Engineer: The target is a RES domain-containing protein from an unclassified Pseudomonas.

Target sequence: MLAWRICKQSAIDDLSGQGAAAFGGRWNHPDHAALYLSLSAAGCALDRLILGAGTPCPGTCLVQLQLPDDPQLYRTPTLDELPPGWDALPADRASMDWGSDWLGRNDQLGLIVPSATITHTRNLLLNPRHAAVAQIRVMAISTFNCA

Starting minibinder: MSKEEFDEWLLELLVEYMKGIGKKDPEELKKIIKKLSERADKMEDSPERQMLIELIKKVESSQ

Computed backbone of the complex, before any changes:
């Protein structure tokens, strides 16, 4: 299964999720390591553009990752299973609490969730503590040519 | 167009759009929005088409 992230060139091999642990994210509180992926390369750019991240800085890369195919490694909650307010802009406690609980259980490698910004796109929250992280490989790297 | 070709096409336009914002070039931004709209008009009803429609709305409302 393929997934994508946008990160600095220095972070290409870093699957630790420490950036999200430092600042939190939509699906995690601070002190919970998590890695945020998209299920499409365009989806990475869409989330960055819509959330107001602006033009990618020099040294920013689009990274293609190969994830294990075993469907038991992933959970895909329905919209009804998600907490009310999971799609708040900016993110708030509803999704952060729910995602942190999922990370703490460590039952799956990945959580496939809808995008809060574009309803027909999906993102993947990766739990860096799951043993199957060792199966992930970097497949392709593309640099952004930004001013 | 395959899903891979669609994703590559869309990614290229999004990168150009982000560059156009950085240059503050409204004519380049209009060209890109037009390309997105023209593609959406030709597509069958699909999750990909709905995604383009939502993207166009968000981009136009932010301008």
């Amino acid at each position: 299964m393929l997934a994508w992230r946008i990160c600095k060139q220095s972070a290409i091999d870093d699957l630790s999720g420490q950036g999200a642990a430092a600042f939190g994210g939509r699906w995690n509180h601070p002190d919970h390591a998590a890695l945020y992926l998209s299920l499409s390369a365009a989806g990475c750019a869409l989330d960055r553009l819509i959330l107001g991240a602006g033009t990618p800085c020099p040294g920013t890369c689009l990274v293609q990752l190969q994830l294990p195919d075993d469907p038991q490694l992933y959970r895909t909650p329905t919209l009804d299973e998600l907490p009310p307010g999971w799609d708040a802009l900016p993110a708030d406690r509803a999704s952060m609490d729910w995602g942190s609980d999922w990370l703490g259980r460590n039952d799956q490698l990945g959580l496939i969730v809808p995008s809060a910004t574009i309803t027909h796109t999906r993102n993947l929250l990766l739990n860096p503590r799951h043993a199957a992280v060792a199966q992930i490989r970097v497949m392709a790297i593309s640099t952004f040519n930004c001013a | 167009m395959s899903k891979e070709e669609f994703d590559e096409w869309l990614l290229e336009l999004l990168v150009e759009y982000m560059k156009g914002i950085g240059k503050k070039d409204p004519e380049e931004l209009k060209k890109i929005i037009k390309k997105l709209s023209e593609r959406a008009d030709k597509m069958e009803d699909s999750p990909e088409r709905q995604m383009l429609i939502e993207l166009i709305k968000k981009v136009e409302s932010s301008q």

All structures here are computed rather than measured, as is every verdict on whether binding rises, falls or holds.

In the first step, is E54N with L55E a predicted upgrade over our reference, the starting design?

Analyst: No, it's a predicted downgrade. In the binder's third helix, E54 hydrogen-bonds to target T119 and L55 rests against target L46. The variant has no reliable pose. Asparagine may fall short, and glutamate puts charge beside a hydrophobic residue, but their effects can't be separated.

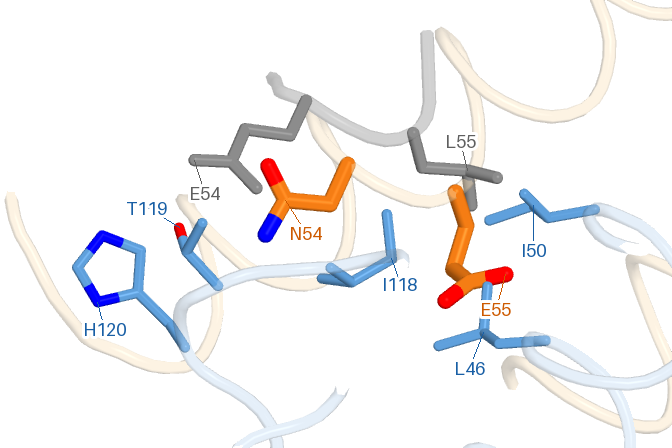
E54N and L55E on the reference pose near target L46 and T119, with old side chains gray, new ones orange and target residues blue. Only one of the repeated predictions is pictured each time, with dashes for its possible hydrogen bonds; the text goes by what most predictions agree on, which may be fewer bonds.

Engineer: Could L11Q cost the binder some grip?

Analyst: Yes, the predicted grip loosens. L11, in the binder's first helix, covers target A41 and A42. Glutamine yields no dependable placement, perhaps because those methyl groups offer its amide no partner.

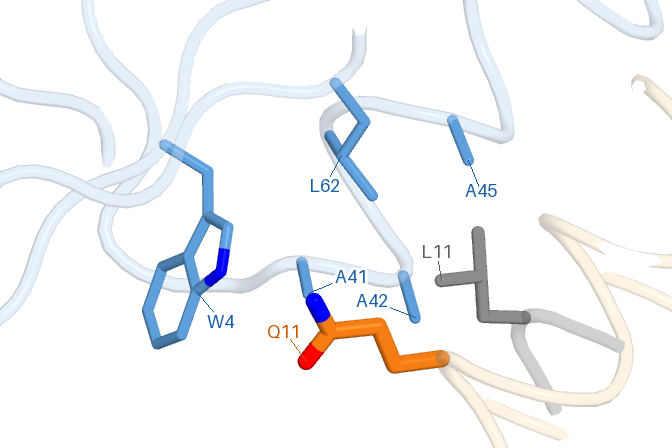
L11Q beside target A41, A42 and L62.

Engineer: I'm curious whether E54S leaves the target bound more firmly.

Analyst: No, less firmly, by prediction, and the pose is uncertain. Serine is probably too short to reproduce glutamate's hydrogen bonds to target T119.

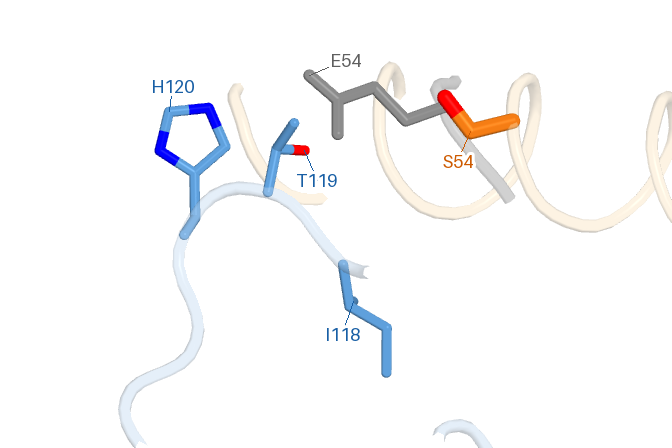
E54S beside target I118, T119 and H120.

Engineer: Would L11H with M18K be expected to raise or lower binding?

Analyst: Lower it, most likely. Binder L11 meets target A41 and A42, while M18 touches target P56 and makes a backbone hydrogen bond with T55. The variant finds no convincing pose. Either more polar replacement could disturb the packing.

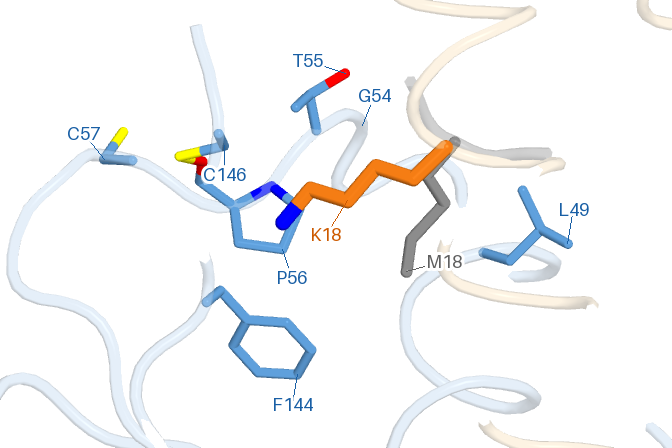
M18K on the reference pose near target T55 and P56.

Engineer: What happens if we go with L11Y and L14F?

Analyst: Predicted binding gets weaker. These binder leucines together cover target A41, A42, A45 and L46. Aromatic rings may crowd that helix surface, though without a trustworthy pose I can't single out either.

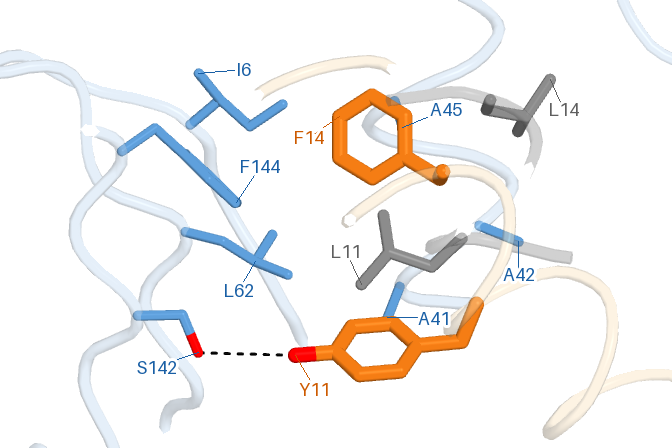
L11Y and L14F near target A41, A42 and A45.

Engineer: Is Y17N an upgrade over the reference?

Analyst: No, a predicted downgrade, with no settled pose. Binder Y17 lies against target L49, and a small amide probably can't replace the ring's broad nonpolar face.

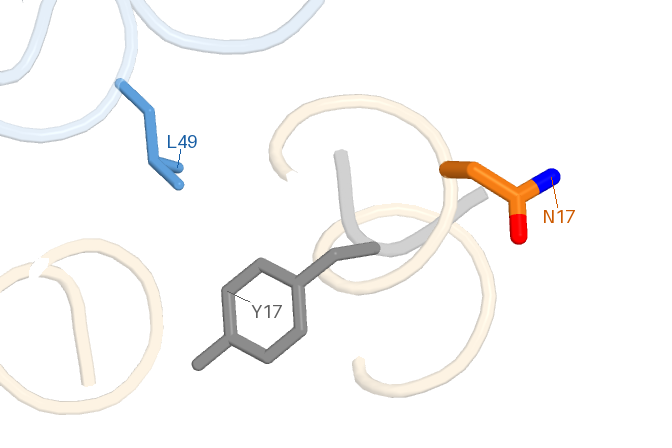
Y17N on the reference pose beside target L49.

Engineer: Could D7A loosen the binder's hold?

Analyst: Yes, the modelled hold loosens, and the placement becomes doubtful. Binder D7 only grazes target S40 and A42, so its contacts don't explain the loss.

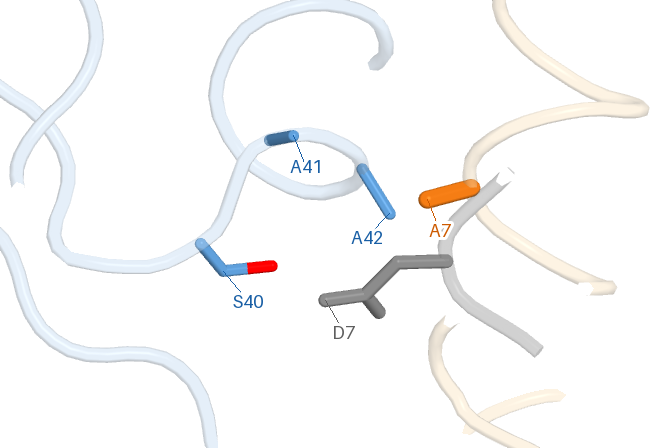
D7A near target S40, A41 and A42.

Engineer: Does V15Y with K58L leave the target bound more firmly?

Analyst: Yes, far more firmly in the prediction, so this becomes the reference. Binder Y15 keeps valine's contact with target F144 and adds a hydrogen bond to the T143 backbone. At binder position 58, lysine touched target I50 and I118 and hydrogen-bonded to the T117 backbone. Leucine instead sits against L49 and I50, a plausible hydrophobic match.

The pose also shifts. Binder D7 settles against target S40 and A41 and hydrogen-bonds to the A42 backbone, while binder E54 loses its bonds to T119 and M51 leaves I118. Neither mutation can take the credit alone.

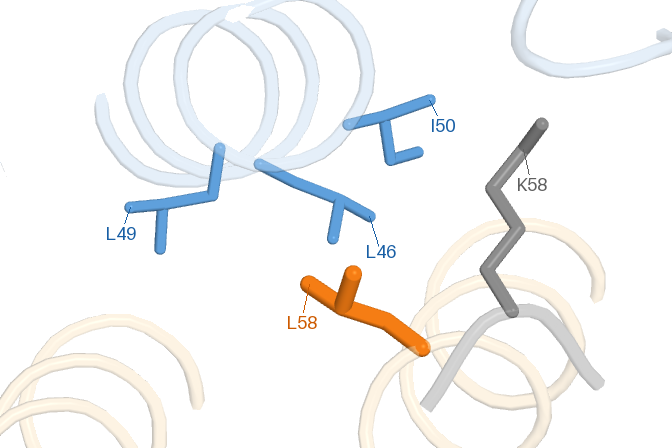
K58L near target L46, L49 and I50, with the old binder laid onto the new pose.

Engineer: Relative to this reference, would L11H with L58K be expected to raise or lower binding?

Analyst: The prediction is that they lower it greatly. Binder L11 now touches target L62, and L58 covers L49 and I50. Both hydrophobic contacts receive more polar side chains, which may be why no clear pose emerges. Their shares are unknown.

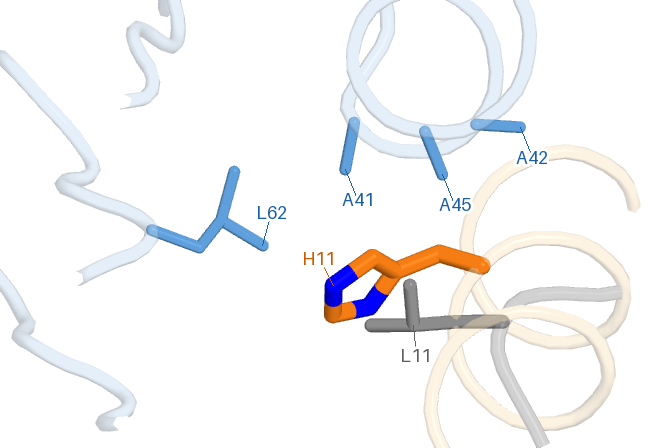
L11H near target A41, A42 and L62.

Engineer: What happens with L14P?

Analyst: Predicted binding gets much weaker, with no credible pose. Binder L14 nestles among target A42, A45, L46 and L49. Proline lacks the backbone NH a helix needs, so it could distort the first helix as well as remove packing.

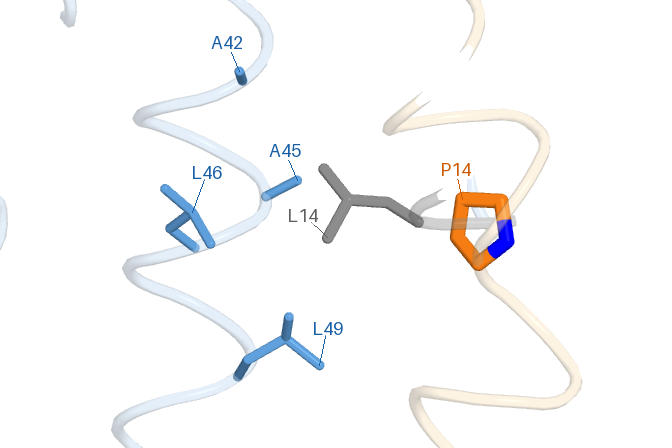
L14P among target A42, A45, L46 and L49.

Engineer: Is L11V with I21L an upgrade?

Analyst: No, a large predicted downgrade, and the pose is unresolved. Binder L11 reaches target L62, and I21 touches target T55. Both positions stay hydrophobic, so reach or shape may matter, but either mutation could be responsible.

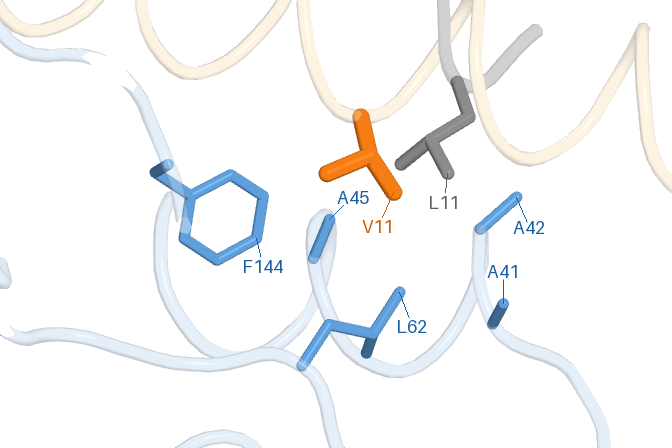
L11V near target A41, A42 and L62.

Engineer: Could L14M cost some grip?

Analyst: Yes, the computed grip loosens sharply, leaving no reliable placement. Methionine is hydrophobic, but its longer, flexible chain may fit poorly where leucine meets target A42, A45, L46 and L49.

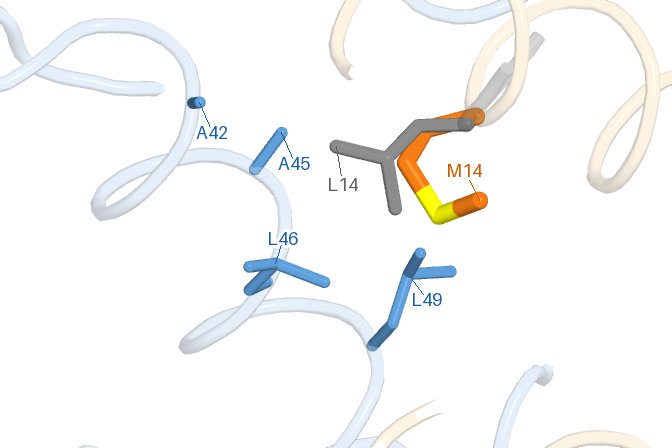
L14M among target A42, A45, L46 and L49.

Engineer: Does M18E hold the target more firmly?

Analyst: No, far less firmly, by prediction. Binder M18 spans target L49, P56, F144, N145 and C146, whereas glutamate keeps only N145. A carboxylate probably suits this largely nonpolar pocket badly. Binder D7 gains a hydrogen bond to target S40, but the third helix loses contacts with target L46, I50 and T121.

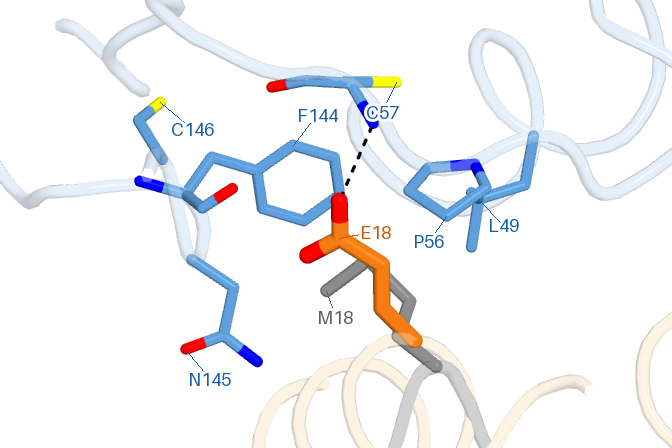
M18E near target L49, P56, F144, N145 and C146.

Engineer: Would D7T with L55I be predicted to raise or lower binding?

Analyst: They are expected to lower it a great deal. Binder D7 hydrogen-bonds to the backbone of target A41 and A42, and L55 leans on L46. Threonine may not replace the carboxylate there, but the pose is uncertain and this pair can't apportion the loss.

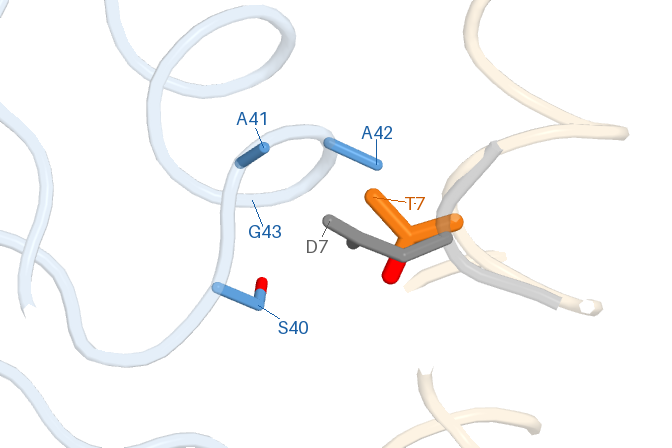
D7T on the reference pose near target S40, A41 and A42.

Engineer: What happens with L55I alone?

Analyst: Predicted binding gets much weaker. Isoleucine still touches target L46, and binder E54 gains a hydrogen bond to H120. However, binder L14 loses target A45, P47 loses H120 and Q50 loses T119. Branching next to the backbone may change how the helices sit. This mutation suffices for a large loss, so the previous step says little about D7T.

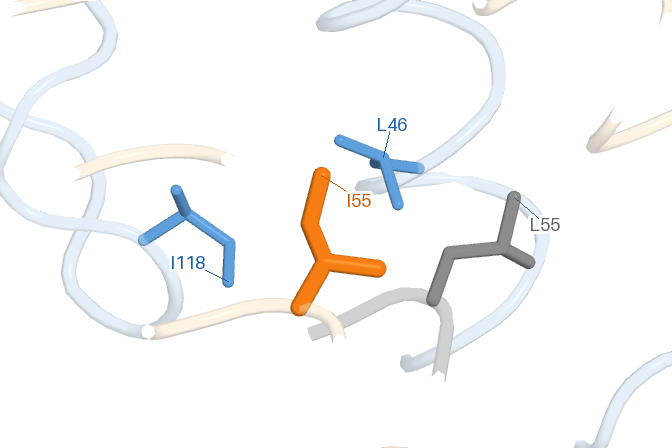
L55I beside target L46 and I118.

Engineer: Is L14I an upgrade over the reference?

Analyst: Yes, a predicted upgrade, and it becomes the reference. Binder I14 keeps target A42, A45 and L46 but no longer touches L49. The contacts don't explain the gain, though isoleucine's shape may fit this spot better than leucine's or methionine's.

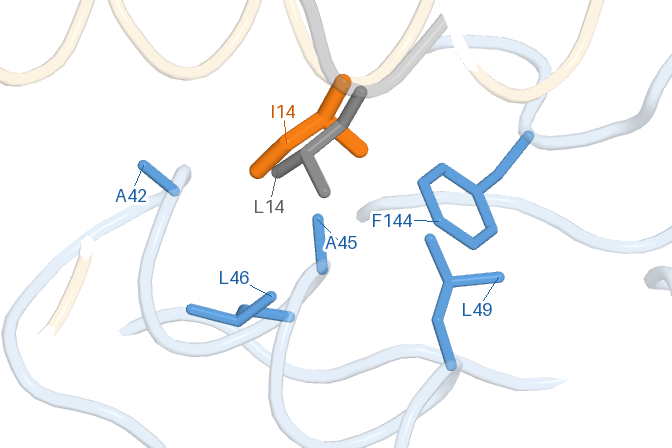
L14I among target A42, A45, L46 and L49.

Engineer: Could I14Q cost the binder some grip?

Analyst: Yes, the predicted grip loosens drastically, with no dependable pose. Glutamine would presumably bury an unpartnered amide where isoleucine meets target A42, A45 and L46.

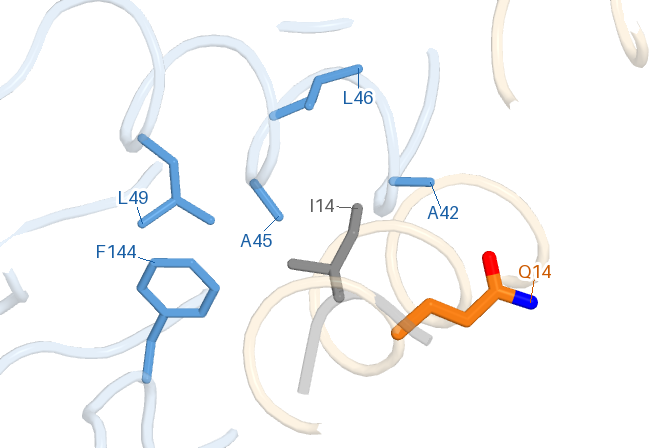
I14Q on the reference pose near target A42, A45 and L46.

Engineer: Which design comes out best overall?

Analyst: The one carrying L14I, V15Y and K58L. It is predicted to bind far better than the start, with a confidently modelled interface.

Its sequence is: MSKEEFDEWLLELIYEYMKGIGKKDPEELKKIIKKLSERADKMEDSPERQMLIELIKLVESSQ

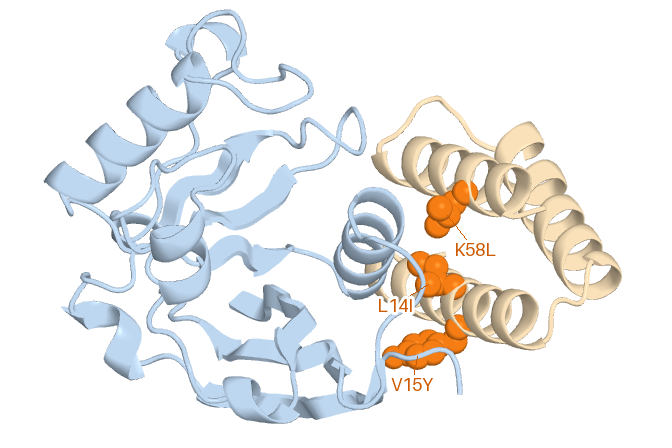
The final complex, with the target pale blue, the binder pale orange and side chains that differ from the start as orange spheres.

Engineer: What does this target want from a binder?

Analyst: The predictions favor hydrophobic side chains of particular shapes along the target helix from A41 to I50. On the binder, that means isoleucine at 14, leucine at 11 and 55, and tyrosine at 17 against target L49. Binder L10 and M51 add contacts there, though neither was varied.

They also favor methionine at binder 18, in the pocket around target P56 and F144, and the pairing of Y15 with L58. Polar groups serve where they find partners, with binder D7 bonding to the target backbone at A41 and A42, and Y15 to that of T143. Glutamate at binder 54 beats serine in the starting pose, although its hydrogen bonds are absent from the final one.

The predictions argue against glutamine at binder 11 or 14, charge at 18, proline at 14, and shrinking D7 or Y17. Hydrophobicity alone isn't enough: methionine at 14 is disfavored, and the same leucine-to-isoleucine swap helps predicted binding at 14 but badly hurts it at 55.